Editing a minibinder against coproporphyrinogen III oxidase

The target is coproporphyrinogen III oxidase: MALQHEFVFVSNEKKGLDFIGIDWIELCFLYKEEATIDECVVLSDELIVYLLDFTHWIPTYYPAKRAEGFGIHYYGITKIEQQGAVIAEQLLCSLVNMFSLAPETIELTGQFQWGNDNNTDGEYERYVFDRDKLCQDLNSFIRLLCRVKNGEGYILHYGI

The starting binder is: AARREREREKLKRLKPEAERTIVVLEKRIEEQEKQIEQYIEKMEGNPRQREREAEQLAEAKEYLAELVALLARIEAKLAEMA

Predicted complex (target, then binder):
Amino acid sequence: MALQHEFVFVSNEKKGLDFIGIDWIELCFLYKEEATIDECVVLSDELIVYLLDFTHWIPTYYPAKRAEGFGIHYYGITKIEQQGAVIAEQLLCSLVNMFSLAPETIELTGQFQWGNDNNTDGEYERYVFDRDKLCQDLNSFIRLLCRVKNGEGYILHYGI
Amino acid sequence: AARREREREKLKRLKPEAERTIVVLEKRIEEQEKQIEQYIEKMEGNPRQREREAEQLAEAKEYLAELVALLARIEAKLAEMA
Repeated sequence: MALQHEFVFVSNEKKGLDFIGIDWIELCFLYKEEATIDECVVLSDELIVYLLDFTHWIPTYYPAKRAEGFGIHYYGITKIEQQGAVIAEQLLCSLVNMFSLAPETIELTGQFQWGNDNNTDGEYERYVFDRDKLCQDLNSFIRLLCRVKNGEGYILHYGI
Repeated sequence: AARREREREKLKRLKPEAERTIVVLEKRIEEQEKQIEQYIEKMEGNPRQREREAEQLAEAKEYLAELVALLARIEAKLAEMA
């Protein structure tokens, strides 16, 4: 099964518990289980890997460290709050505009990887996306970011 | 009684999710350790990629520790409720 990243919008109306002083990771998993379809966007791992450096432009919060930072963590849980959503929304809008220029099938060169053992030469990963599906998913994420920008809640990113 | 039953059902659903995440994470840690070793040994690849993989390995180990602790707490609570 392909690896995926989940982004869940959590409304401020679900106040009552926060990450501090409570088992934060249990709460995050509960929010993921309780999320409706309109509150969750799933992006492929290959897309996240390709874009990961750009996420470092986004102010974020790391519940495990109880610290602010930049970017999403590939593993674990990252929180995108109102300030970060402003940057993230603009970034994703720019990405939609960029990917909209592509052919119907998008082929990208990924990271260099060695094979199973030390006896292989290795190769670059090849990522293939359907343009329209990719843009649709990014627009769904933008809609969640707009809600966060407007002060309605925050987004939890569930990495690998 | 009703509250306790809802908590028990919640914990029963969370346990397999945490277990699946742990399995994936352990496999990914092993794979990334191999990739980092390959870069050091062969002096190939992008130094930026090597740094990224090292950061991700640290993230993965931190997350694994949190998940293992969560699973232990879930199991203890479920045993109490049995």

None of these binders was made or tested, so every structure and binding effect is a computed prediction.

1. What does Arg13His + Arg48Phe + Ala60Thr do to the starting binder, our first template? Predicted affinity decreases sharply. In the template, Arg13 on the first helix and Arg48 on the second form salt bridges with the target's Glu33 and Asp53, while Ala60 rests against target Tyr75. The edited binder cannot be placed reliably on the target, so its contacts offer no explanation.

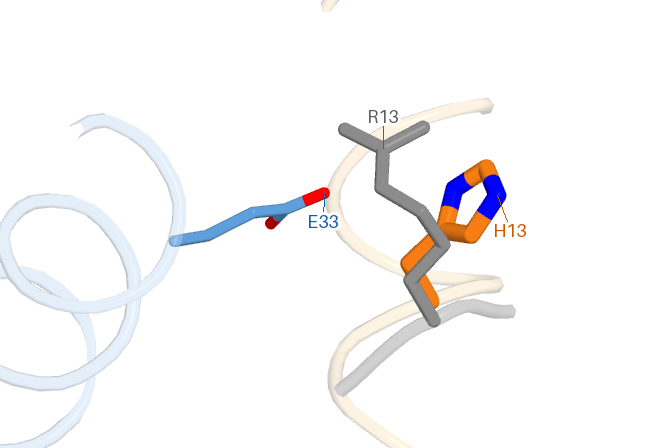
Arg13His is shown near target Glu33, with the old side chain gray, the new one orange and the target's residues blue. In every panel, a dashed line is a polar contact in that particular model; the discussion ignores those that don't recur across predictions.

2. How does Gln49Arg + Leu67Ile + Leu70Asn, all on the second helix, compare? Predicted affinity is about the same, and the template stays. Arg49 keeps the hydrogen bond to the backbone of target Phe112 and leans on Trp114 instead of Gln111. Ile67 and Asn70 still touch target Ile25 but let go of Phe29 and Glu26, respectively. New hydrogen bonds from the binder's Tyr39 to the target's backbone may compensate.

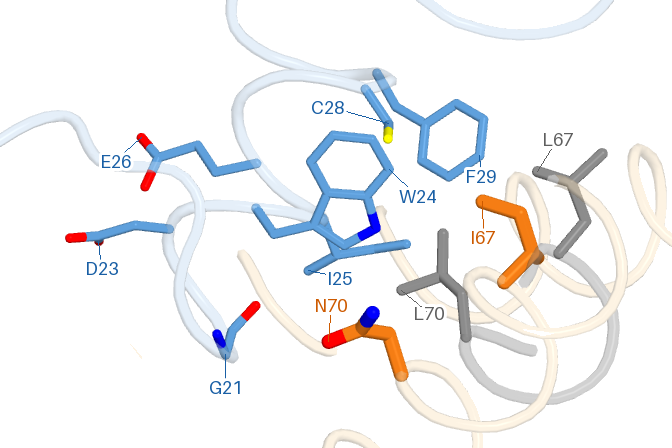
Leu70Asn and Leu67Ile are shown with target residues including Ile25, Glu26 and Phe29.

3. What follows from Glu17Gly + Lys34Arg + Glu59Lys? Predicted binding hardly changes, and the edits are dropped. Gly17 loses a salt bridge to target Lys32, and Lys59 loses a hydrogen bond to the backbone of target Tyr74. Arg34, on the first helix, gains hydrogen bonds to the target's loop at Trp114, Gly115 and Asn116, so gains and losses may cancel.

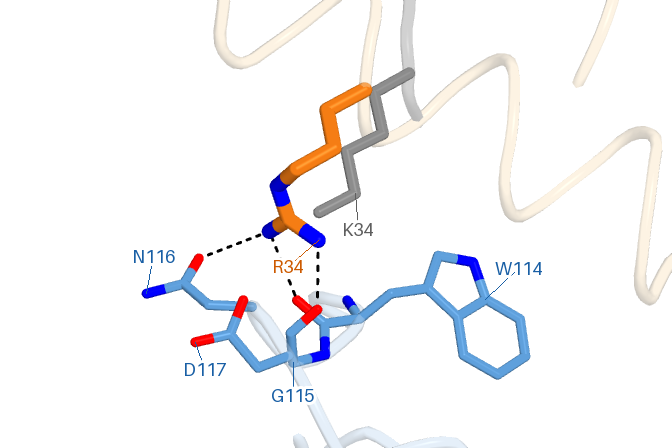
Lys34Arg is shown beside the target loop from Trp114 to Asp117.

4. How does Arg28Tyr + Arg73His, one edit on each helix, fare? This design is predicted to bind much more weakly and is set aside. Arg28 hydrogen-bonds to the target's Tyr74 and Tyr75, whereas Tyr28 lies against Leu3, Tyr75 and Ile160 without those bonds. His73 trades a salt bridge to target Asp23 for contact with Ile22. Either polar loss could contribute.

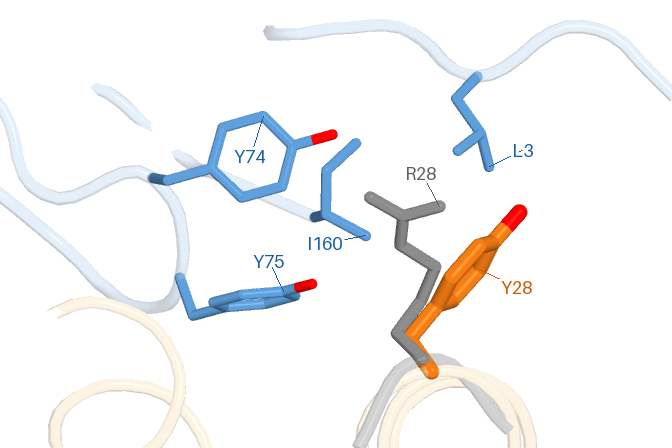
Arg28Tyr is shown among target Leu3, Tyr74, Tyr75 and Ile160.

5. What happens with Leu14Gly + Gln35Val + Glu44Asp? Predicted affinity decreases, so the template is retained. Leu14, on the first helix, covers the target's Glu26, Phe29 and Leu30, which glycine has no side chain to reach. Val35 cannot make the glutamine's hydrogen bonds to target Gln113 and the Trp114 backbone. The shorter Asp44, in the binder's loop, also slips off Trp114.

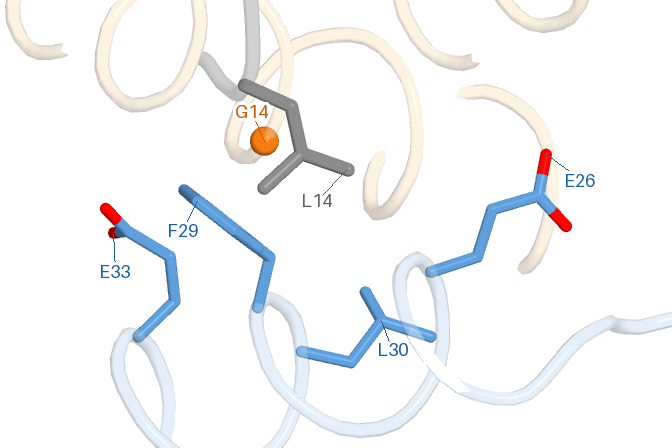
Leu14Gly is shown facing target Glu26, Phe29, Leu30 and Glu33.

6. What is the effect of Gln32Met + Arg52Ser? The binder is predicted to bind more weakly, and neither edit is kept. Met32, on the first helix, still lies against target Tyr75 but lacks the glutamine's hydrogen bond to it. Ser52, on the second, is short and uncharged, and the salt bridge to target Asp53 disappears. These polar links probably matter, though their shares cannot be separated.

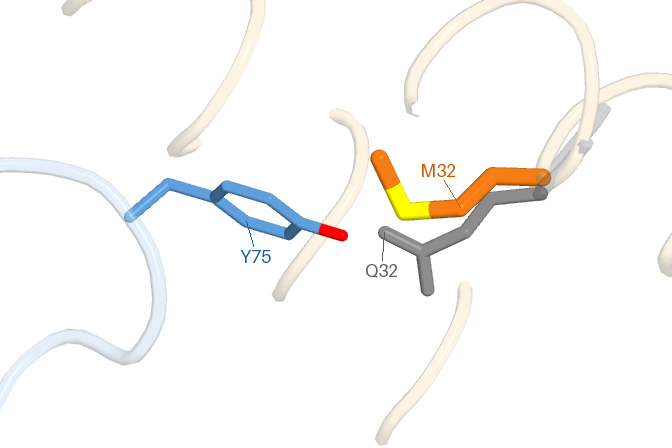
Gln32Met is shown next to target Tyr75.

7. Where does Arg13Ala + Arg73Met leave the binder? Predicted affinity stays roughly level, as the template stays in place. The salt bridges to the target's Glu33 and Asp23 both go, while Met73 settles against Asp23 and Glu26 and the binder's Lys10 pairs with target Glu34. Both arginines seem replaceable, which hints that the other edits drove the losses in designs 1 and 4.

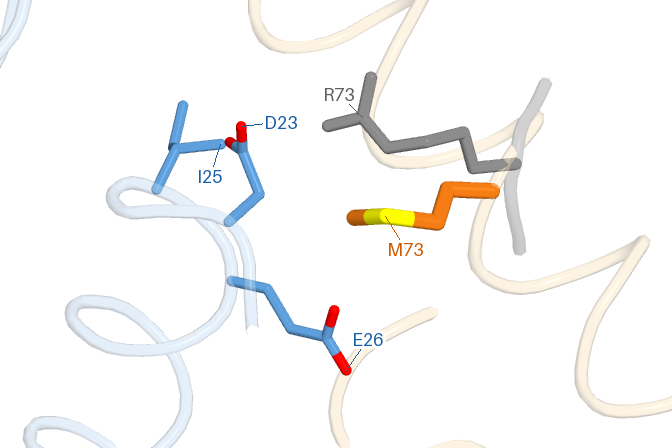
Arg73Met is shown with target Asp23, Ile25 and Glu26.

8. What comes of Lys10Gln + Arg28Lys, both on the first helix? Predicted affinity increases, and this design becomes the template. Gln10 stays against target Leu30 and adds a hydrogen bond to Glu34. Lys28 keeps a long, positive side chain among the target's Leu3, Tyr74 and Tyr75, though without the arginine's hydrogen bonds in this model. With other contacts both gained and lost, the source of the improvement is unclear.

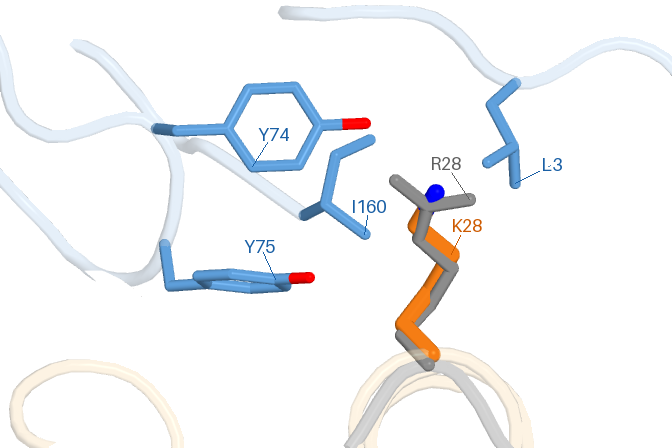
Arg28Lys is shown among target Leu3, Tyr74, Tyr75 and Ile160.

9. How does the template respond to Glu17Ser + Lys28Ile? Predicted affinity decreases, and the edits are discarded. Ser17 still touches target Phe29 but has no charge to pair with Lys32. The shorter, branched Ile28 meets target Leu3 and Tyr75 but misses Tyr74. Since design 3 tolerates losing Glu17, position 28 is the likelier cause.

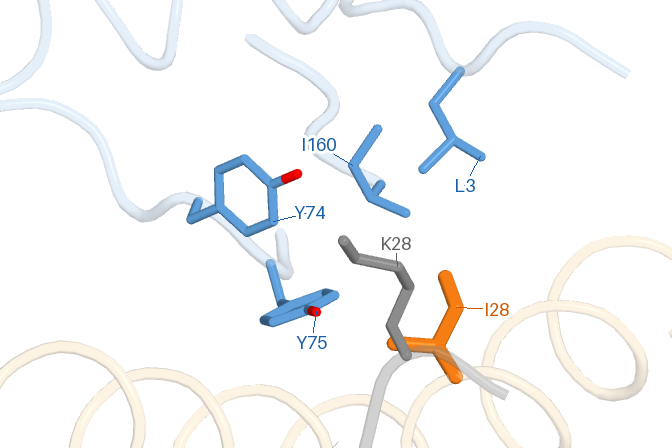
Lys28Ile is shown with target Leu3, Tyr74, Tyr75 and Ile160.

10. What does Lys42Arg + Leu70Phe do? The design is predicted to bind more tightly and takes over as the template. Arg42, late in the first helix, remains against target Trp114 and adds a hydrogen bond to the Thr120 backbone. Phe70 meets the same target residues as the leucine, namely Ile25, Glu26 and Phe29, but its broad ring may cover them better.

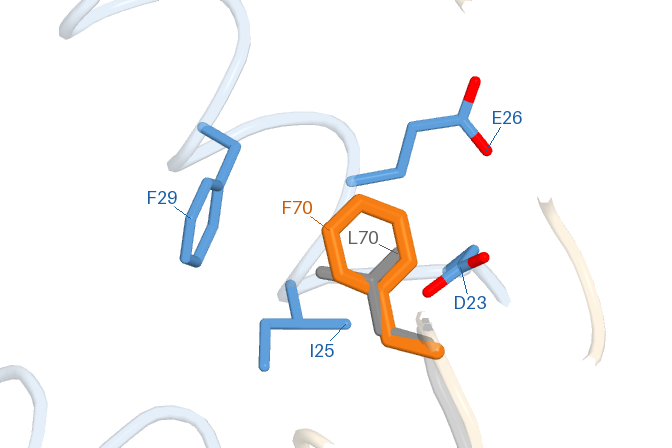
Leu70Phe is shown beside target Asp23, Ile25, Glu26 and Phe29.

11. How does Leu14Trp + Lys34His + Tyr63Trp turn out? Predicted affinity increases, and all three edits enter the template. Trp14 keeps the target's Phe29 and Leu30, adds Glu26 and hydrogen-bonds to Glu33. Unlike the lysine, His34 holds on to the target loop at Gly115 and Asn116. On the second helix, Tyr63 touches only target Gly76, whereas Trp63 also reaches Trp24, Ile25 and Ile77 and hydrogen-bonds to the Ile160 backbone. Tryptophan's large ring and hydrogen-bond donor plausibly suit both sites, but no edit is isolated.

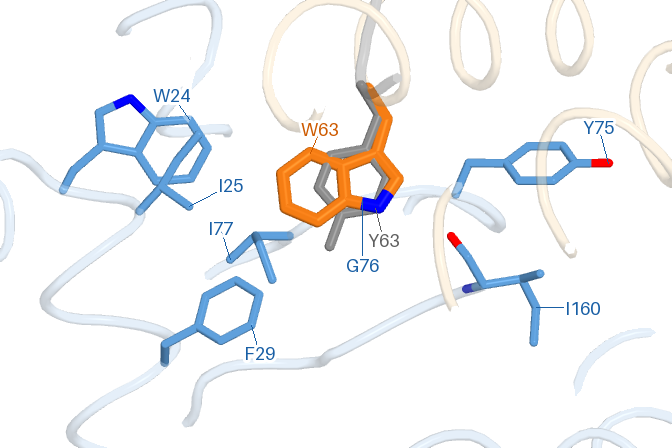
Tyr63Trp is shown among target residues including Trp24, Ile25, Gly76, Ile77 and Ile160.

12. What about Pro47Glu + Glu59Gln, both on the second helix? A large decrease in predicted affinity leaves the template as it is. Position 47 has no lasting contact with the target before or after. Gln59 stays against target His73 and Tyr75 and gains a hydrogen bond to the Tyr74 backbone. The binder's Lys28 and Gln35 lose hydrogen bonds to target Tyr74 and Gln113, but the contacts do not explain so large a drop.

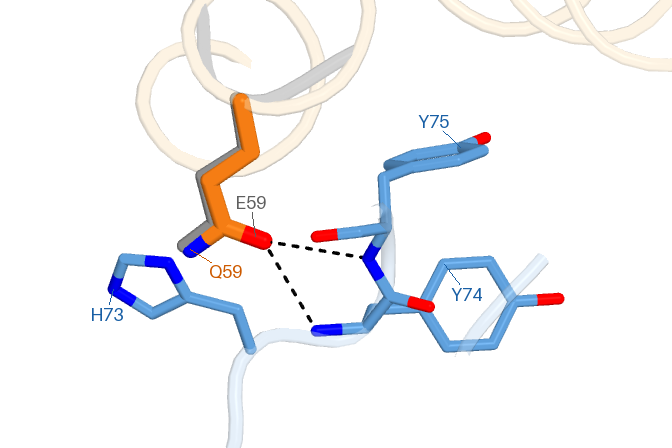
Glu59Gln is shown beside target His73, Tyr74 and Tyr75.

13. What results from Gln38Met + Lys77Arg? Predicted affinity is essentially unchanged, and the edits are not adopted. Met38, on the first helix, lies against target Trp114 as the glutamine does. Arg77, near the end of the second, fails to keep the salt bridge to target Glu26, suggesting that this pairing contributes little.

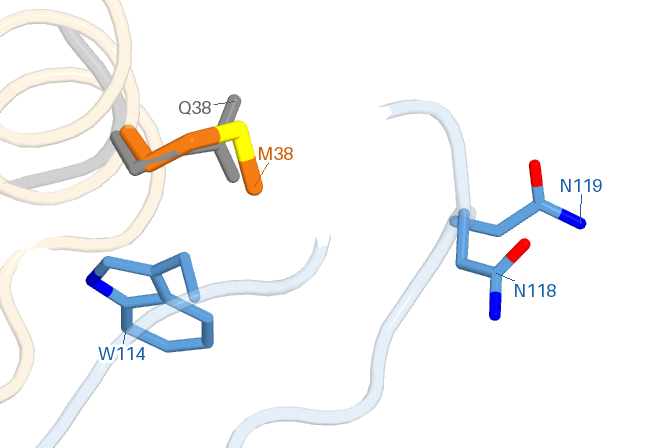
Gln38Met is shown near target Trp114, Asn118 and Asn119.

14. How does Phe70Tyr + Arg73Ile compare with the template? The two are predicted to bind about equally, so the template stands. Tyr70 keeps an aromatic ring against the target's Ile25, Glu26 and Phe29. Ile73 gives up the salt bridge to target Asp23, which again appears dispensable.

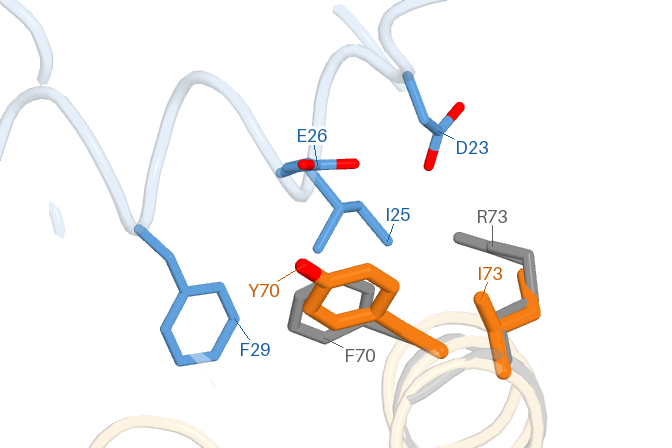
Phe70Tyr and Arg73Ile are shown with target Asp23, Ile25, Glu26 and Phe29.

15. What happens on making Trp63Leu + Phe70Val? The design is predicted to bind more weakly and is not kept. Leu63 touches the target's Tyr75 and Gly76 but loses Trp24, Ile25, Ile77 and the hydrogen bond to Ile160. Val70 only grazes target Ile25 and Phe29. The smaller side chains probably leave this largely hydrophobic surface poorly covered.

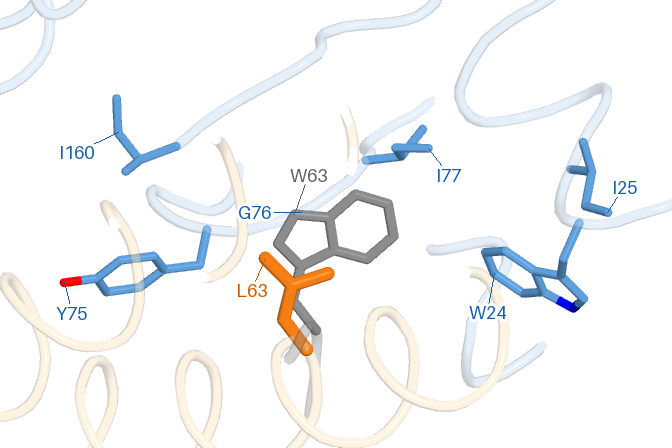
Trp63Leu is shown with target Trp24, Ile25, Tyr75, Gly76, Ile77 and Ile160.

Design 11 is the best overall and is predicted to bind much more tightly than the starting binder. It carries Lys10Gln + Leu14Trp + Arg28Lys + Lys34His + Lys42Arg + Tyr63Trp + Leu70Phe.

Its sequence is: AARREREREQLKRWKPEAERTIVVLEKKIEEQEHQIEQYIERMEGNPRQREREAEQLAEAKEWLAELVAFLARIEAKLAEMA

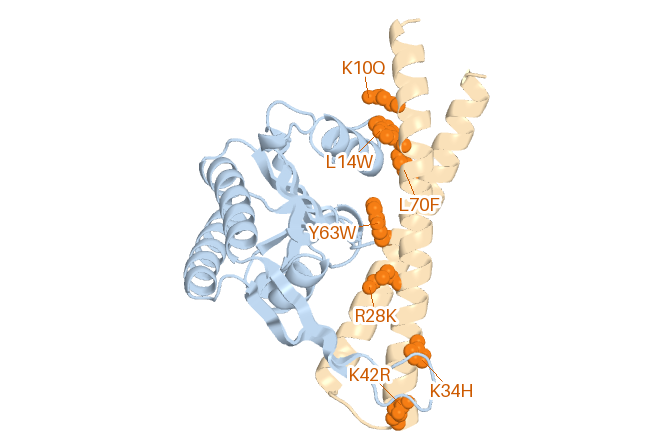
The whole final complex is shown with the target pale blue, the binder pale orange and the side chains that differ from the start as orange spheres.

What does this target want from a binder? Because the edits come in groups, preferences at single positions are inferences. The predictions favor large aromatic side chains over the target surface around Ile25 and Phe29: tryptophan at binder positions 14 and 63, and phenylalanine or tyrosine at 70. Near target Tyr74 and Tyr75, they favor a long, positive side chain at 28, with lysine in the best design, and a hydrogen-bonding glutamine at 32. Along the target's stretch from Gln113 to Thr120, they favor the binder's polar His34, Gln35 and Arg42. The binder's Arg52, paired with target Asp53, also seems worth keeping, whereas the salt bridges from binder positions 13, 17, 73 and 77 appear expendable.

The predictions argue against glycine at binder position 14, shrinking 63 and 70 together, tyrosine or isoleucine at 28, and nonpolar replacements at 32 or 35. They also disfavor Arg13His + Arg48Phe + Ala60Thr and Pro47Glu + Glu59Gln, for reasons the contacts leave unexplained.